# Fitting a helical minibinder to an aromatic surface

Exposed aromatic rings with positive charges around them pose a double problem: a binder must cover a greasy surface while accommodating side chains that prefer water. This site on the UPF0102 protein ENK61_08870, from Pseudomonadota, is such a surface, with tryptophans and phenylalanines bordered by arginine and lysine.

Target sequence: MSRLPKNTRQQAERKGRWAENFAVWFLRFQLFTILARRVKTPGGEIDIVARRGDLIVFVEVKMRQQKSAMEDALSSVNKRRIIAAANYFLAANPKLFHKPLRFDVIFLAPRAWPTHLKGAFETP

Starting minibinder, 65 residues long: MARRRKTPEERARERRLHEVGMKLLGKAFEIMNDKVEDDGDDPEAEEELERLEAEYDEAYDEVQQ

The binder meets the site with two helices and their connecting loop. Each step mutates the best design so far, called the template, and is judged against it. All structures and binding effects here are computed, and would need experiments to confirm them.

## The tryptophan face and its neighbouring pocket

Step 1 makes E53P in the second helix, and binding is predicted to be far worse. Binder Glu53 lies against target Trp25 and hydrogen-bonds to it, whereas the proline variant cannot be placed reliably on the target. Proline lacks a backbone NH and probably disrupts the helix. The template is unchanged.

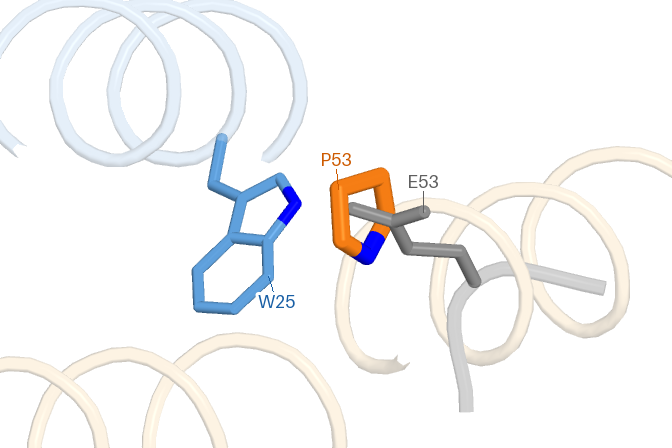
E53P beside target Trp25, with the old side chain in gray, the new one in orange and the target in blue. Dashes in these pictures mark polar contacts in a single prediction; the text goes by what most predictions agree on, which may be fewer bonds.

Step 2 pairs A28S in the first helix with L49Y in the second, and is predicted to bind far more tightly. Where Ala28 grazes target Phe22, serine rests against it and Asn21. Leu49 reaches only target Trp18, while tyrosine also covers Asn21 and Trp25, hydrogen-bonding to the latter. A ring with a polar tip plausibly suits this stretch, though the step cannot divide the credit. Both mutations enter the template.

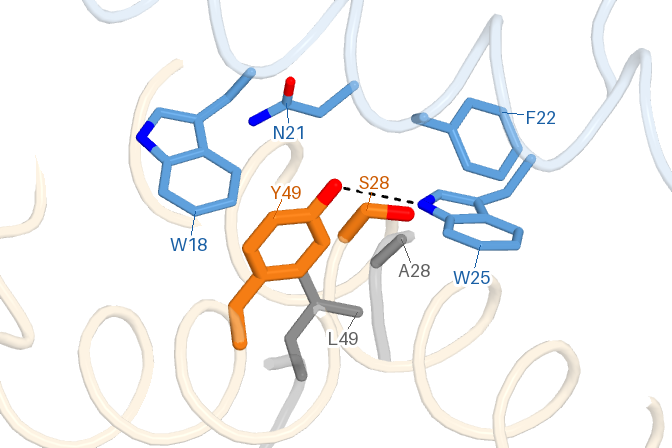
L49Y and A28S with target Trp18, Asn21, Phe22 and Trp25.

In step 3, M32F in the first helix is predicted to be advantageous. Methionine touches target Trp18, Ala19, Phe22 and Leu108; phenylalanine meets Trp18, Ala19, Met63, Leu108 and Ala109. The broad, rigid ring probably fills this hydrophobic pocket more fully, and it is carried forward.

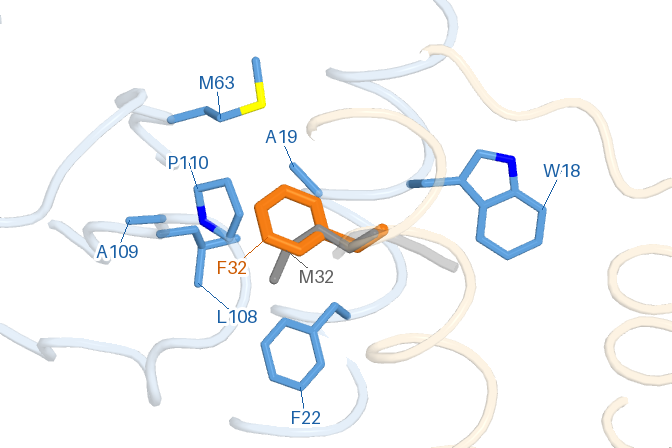
M32F among target Trp18, Ala19, Phe22, Met63, Leu108, Ala109 and Pro110.

Step 4 introduces I31V and E46D, one on each helix, with weaker predicted binding. Both positions touch target Trp18 before and after, so the contacts alone offer no explanation. Shorter side chains may cover the ring less snugly. Neither is kept.

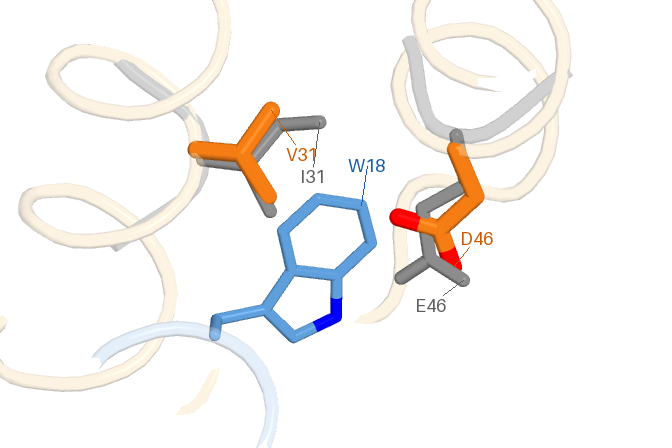
E46D and I31V around target Trp18.

## The charged rim

Step 5 places K35F and E37F late in the first helix, a pair predicted to be damaging. Phe35 removes a positive charge near target Arg14 and lies against Arg14, Lys15 and Trp18. Phe37 keeps target Pro110 but gives up glutamate's salt bridge to Arg111. Binder Asp38 takes up that arginine, yet packing is lost at binder Phe32 and Val36. The losses seem to outweigh the gains, and the template stands.

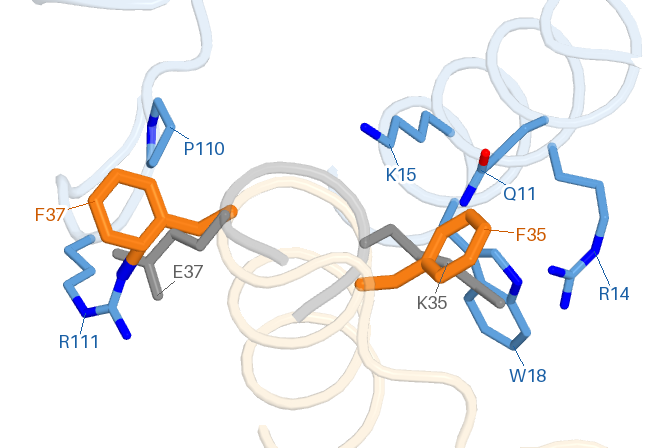
K35F and E37F with target Gln11, Arg14, Lys15, Trp18, Pro110 and Arg111.

With N33W, V36E and D39M, where the first helix runs into the loop, step 6 is predicted to bind far worse. In the template, Asn33 hydrogen-bonds to the backbone of target Arg111, Val36 touches target Lys15 and Pro110, and Asp39 pairs with that lysine. The variant yields no dependable bound structure and is dropped. Added bulk or a partly buried charge could be responsible.

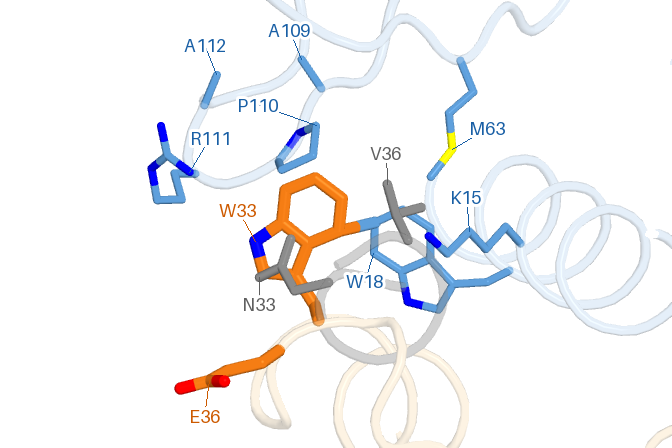
N33W and V36E near target Lys15, Trp18, Met63, Pro110 and Arg111.

## Around target Trp25 and Phe29

Step 7 combines H18Q, G21I and M22A earlier in the first helix, and is predicted to bind better. Binder position 18 shifts its glancing contact from target Phe29 to Leu31, and Ala22 retains little of methionine's contact with that phenylalanine. Ile21, however, spans target Trp25, Arg28 and Phe29, where glycine hardly reaches Trp25. Binder Tyr56 also gains packing and a hydrogen bond with target Arg28. Filling the space beside glycine is a likely benefit, though it is not tested alone. All three mutations join the template.

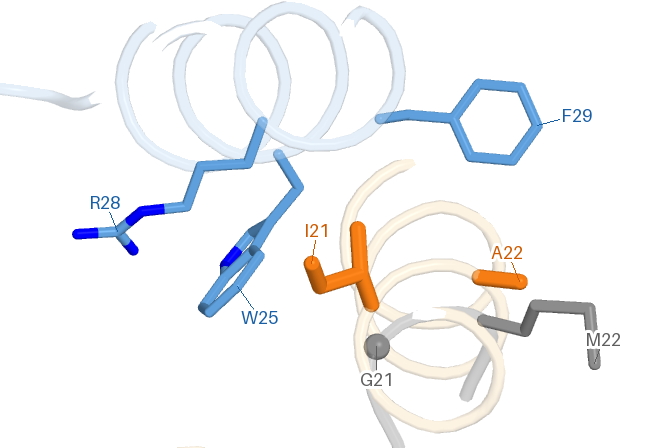
G21I and M22A facing target Trp25, Arg28 and Phe29.

Step 8 tries L24F on the same helix, and the design is predicted to bind more weakly. Either side chain rests on target Trp25. Some contacts appear elsewhere, but binder Phe32, Asn33 and Asp34 lose theirs with target Trp18, Pro110 and Arg111, respectively. The larger ring may shift how the helix sits, and leucine stays.

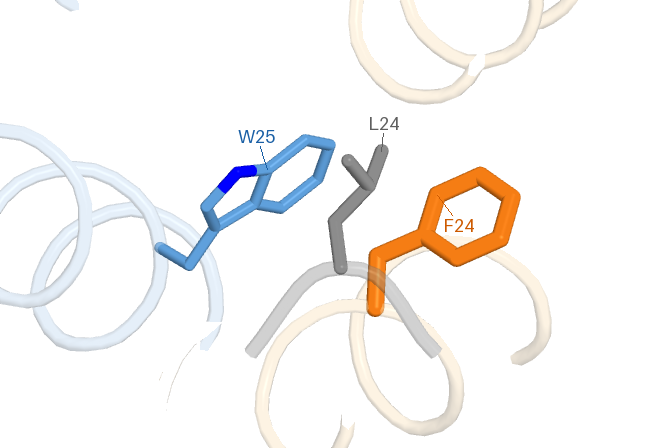
L24F against target Trp25.

## The binder's loop and flanking helices

The loop mutation D39L, step 9, is predicted to be tolerated, with little change in binding. Aspartate's salt bridge to target Lys15 disappears and leucine finds no lasting partner. Binder Asp38 pairs with the lysine instead, which may compensate. The template keeps Asp39.

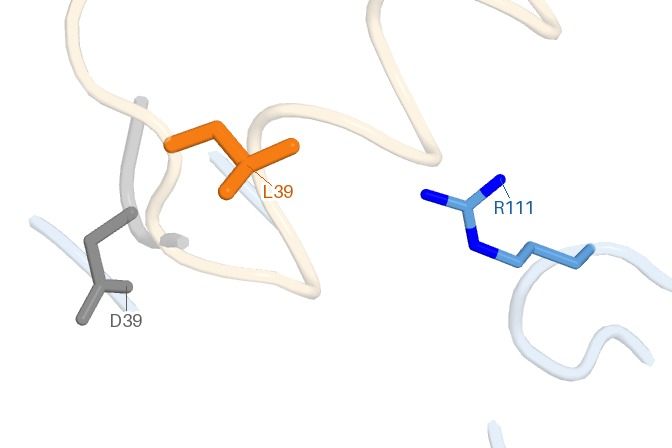
D39L with target Arg111, the old binder overlaid on the new pose.

Step 10 makes Y49L and D61E in the second helix and is predicted to bind worse. Leu49 holds target Trp18 but loses tyrosine's contacts with Asn21 and Trp25, including the hydrogen bond. Binder position 61 has no persistent target contact in either form, making the missing tyrosine the likelier cause. Both mutations are discarded.

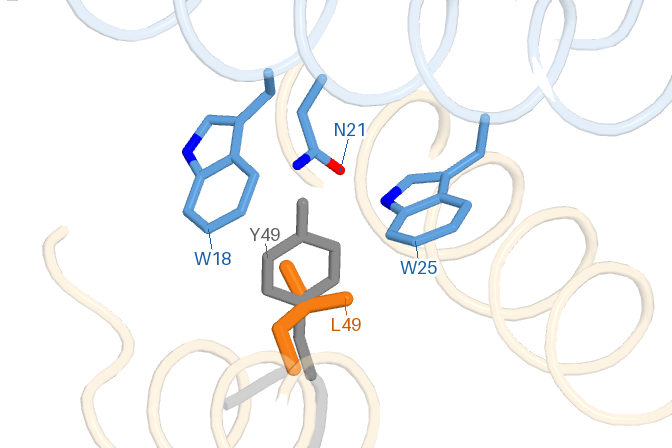
Y49L beside target Trp18, Asn21 and Trp25.

In step 11, L24F and E37F together are predicted to be severely damaging. Phe24 again sits on target Trp25, while Phe37 keeps target Pro110 but loses both packing and the salt bridge with Arg111. The drop exceeds that of L24F alone, suggesting that glutamate's pairing with the arginine matters. The template stays as it is.

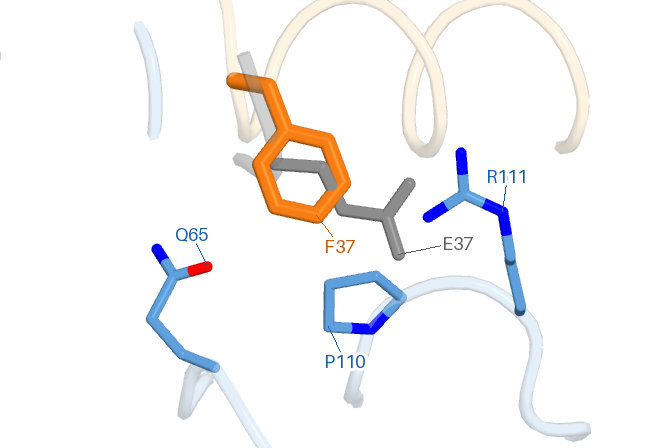
E37F near target Gln65, Pro110 and Arg111.

Step 12 lengthens a loop side chain with D41E, leaving predicted binding about the same. Aspartate has no stable partner, whereas glutamate forms a salt bridge with target Arg14. An exposed ion pair may barely repay the cost of shedding water and immobilizing a side chain. The mutation is not adopted.

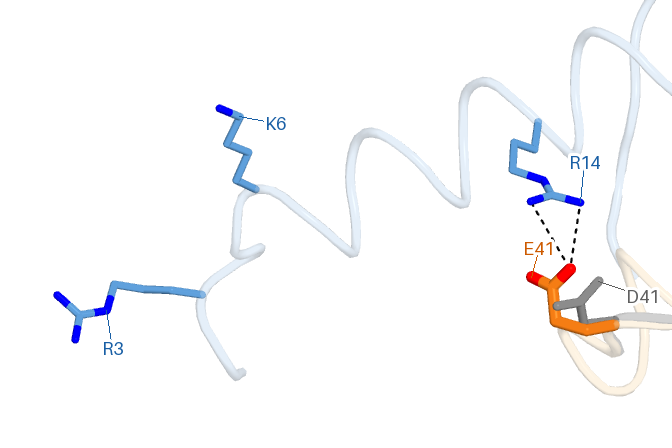
D41E with target Arg3, Lys6 and Arg14.

## Along the target's aromatic helix

Step 13 brings Q18K, A22G and Y49F, and weaker binding is predicted. Binder positions 18 and 22 still only brush target Leu31 and Phe29. Phe49 preserves tyrosine's packing but cannot make its hydrogen bond to target Trp25. That loss could contribute, as could glycine's tendency to loosen a helix. None is retained.

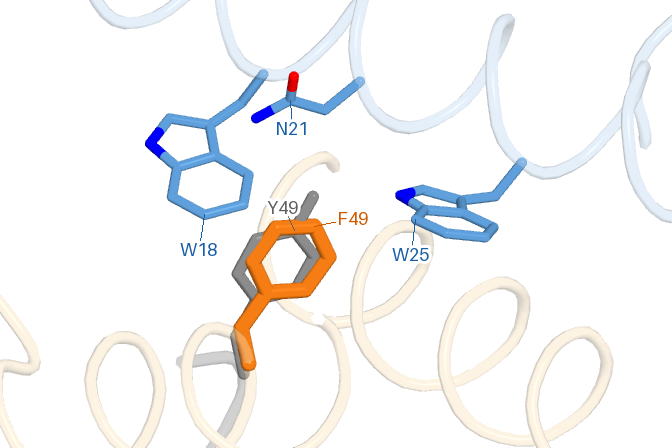
Y49F with target Trp18, Asn21 and Trp25.

L25A, D34E and E37D, all in the first helix, make up step 14, which is predicted to bind far more weakly. Leu25 nestles among target Phe22, Trp25, Phe26, Phe29 and Trp113, while alanine only skims the first two. Binder position 34 loses its salt bridge to target Arg111, and Asp37 keeps its bridge but loses its packing. Emptying the aromatic pocket is a plausible main cost, though the effects are entangled. The template holds.

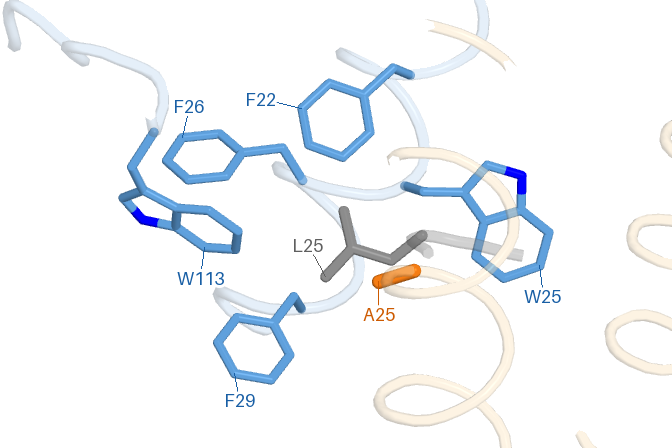
L25A among target Phe22, Trp25, Phe26, Phe29 and Trp113.

Step 15 applies I21V, L25V and E53N, a set predicted to be roughly neutral. Val21 keeps isoleucine's partners, and Val25 still reaches target Trp25, Phe29 and Trp113, though no longer Phe22 or Phe26. Binder position 53 now scarcely meets target Trp25 in either form, which fits a backbone explanation for the earlier proline result. Valines apparently supply enough hydrophobic surface, but the template is unchanged.

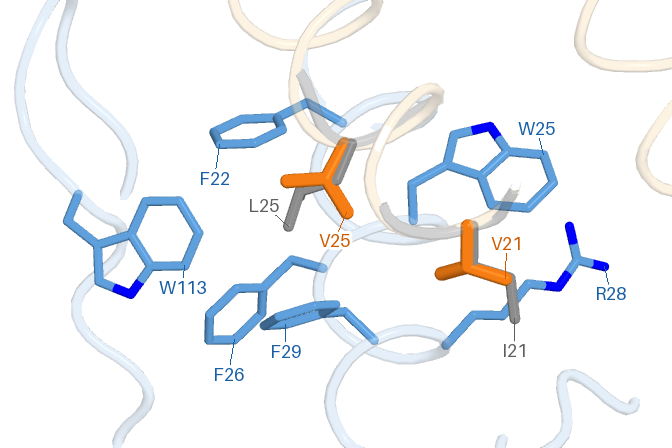
L25V and I21V with target Phe22, Trp25, Phe26, Arg28, Phe29 and Trp113.

In step 16, Y56F on the second helix is predicted to be tolerated without a clear gain. The ring still lies against target Trp25 and Arg28, losing only the hydrogen bond to the arginine. That bond seems to add little, perhaps because water can replace it. Tyrosine remains.

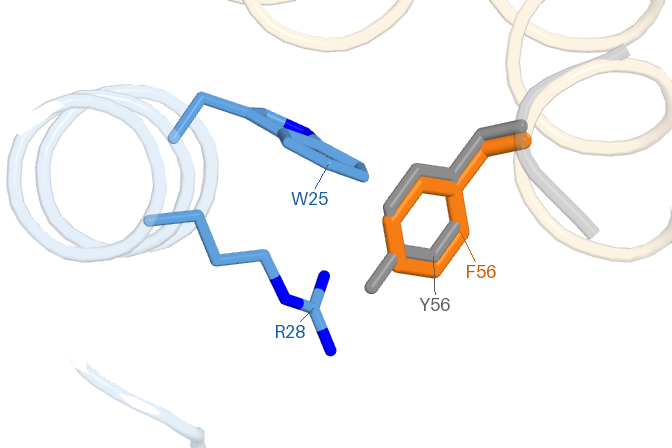
Y56F beside target Trp25 and Arg28.

Step 17 puts S28Q and K35R into the first helix, with far worse predicted binding. Gln28 adds target Trp25 to serine's contact with Phe22, and Arg35 stays on target Trp18 without lysine's close approach to Arg14. Despite new hydrogen bonds elsewhere, binder Phe32, Asn33 and Asp39 lose contact with target Trp18, Pro110 and Lys15, respectively. The bulkier pair may displace the helix, and it is left out.

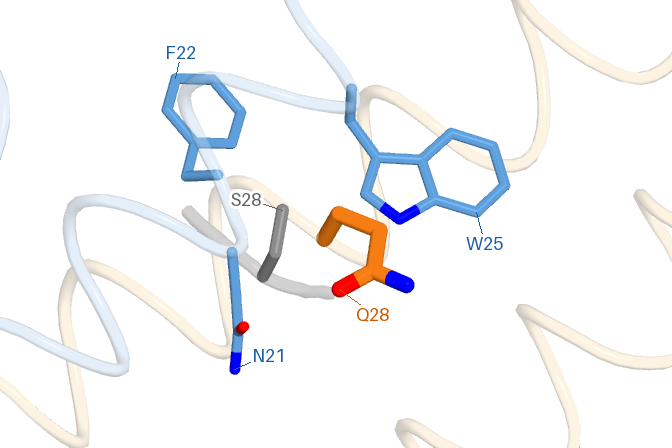
S28Q facing target Asn21, Phe22 and Trp25.

## What this target wants

The best design overall is the template from step 7, carrying H18Q, G21I, M22A, A28S, M32F and L49Y. It is predicted to bind far better than the starting design, with a confidently modelled interface.

Final sequence: MARRRKTPEERARERRLQEVIAKLLGKSFEIFNDKVEDDGDDPEAEEEYERLEAEYDEAYDEVQQ

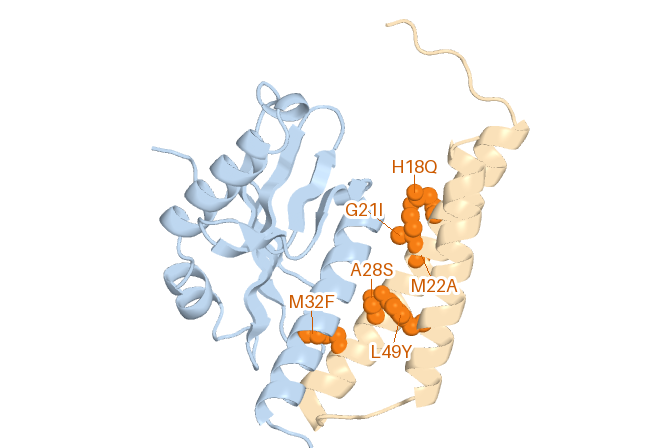
The final complex, with the target pale blue, the binder pale orange and side chains that differ from the start as orange spheres.

The predictions favor a hydrophobic stripe on the binder's first helix: branched aliphatic side chains at 21 and 25 against the target's aromatic cluster, and phenylalanine at 32 in the pocket by target Met63 and Leu108. On the second helix, they favor tyrosine at 49, spanning target Trp18 and Trp25, while either tyrosine or phenylalanine serves at 56.

At the rim, they favor keeping binder Glu37 against target Arg111, whereas individual salt bridges from binder positions 39 and 41 make little difference. They argue against proline at 53 and phenylalanine at 24. Less certainly, because the mutations come in groups, they also discourage alanine at 25, shortening 31 and 46, enlarging 28 and 35, and putting bulk at 33 together with charge at 36.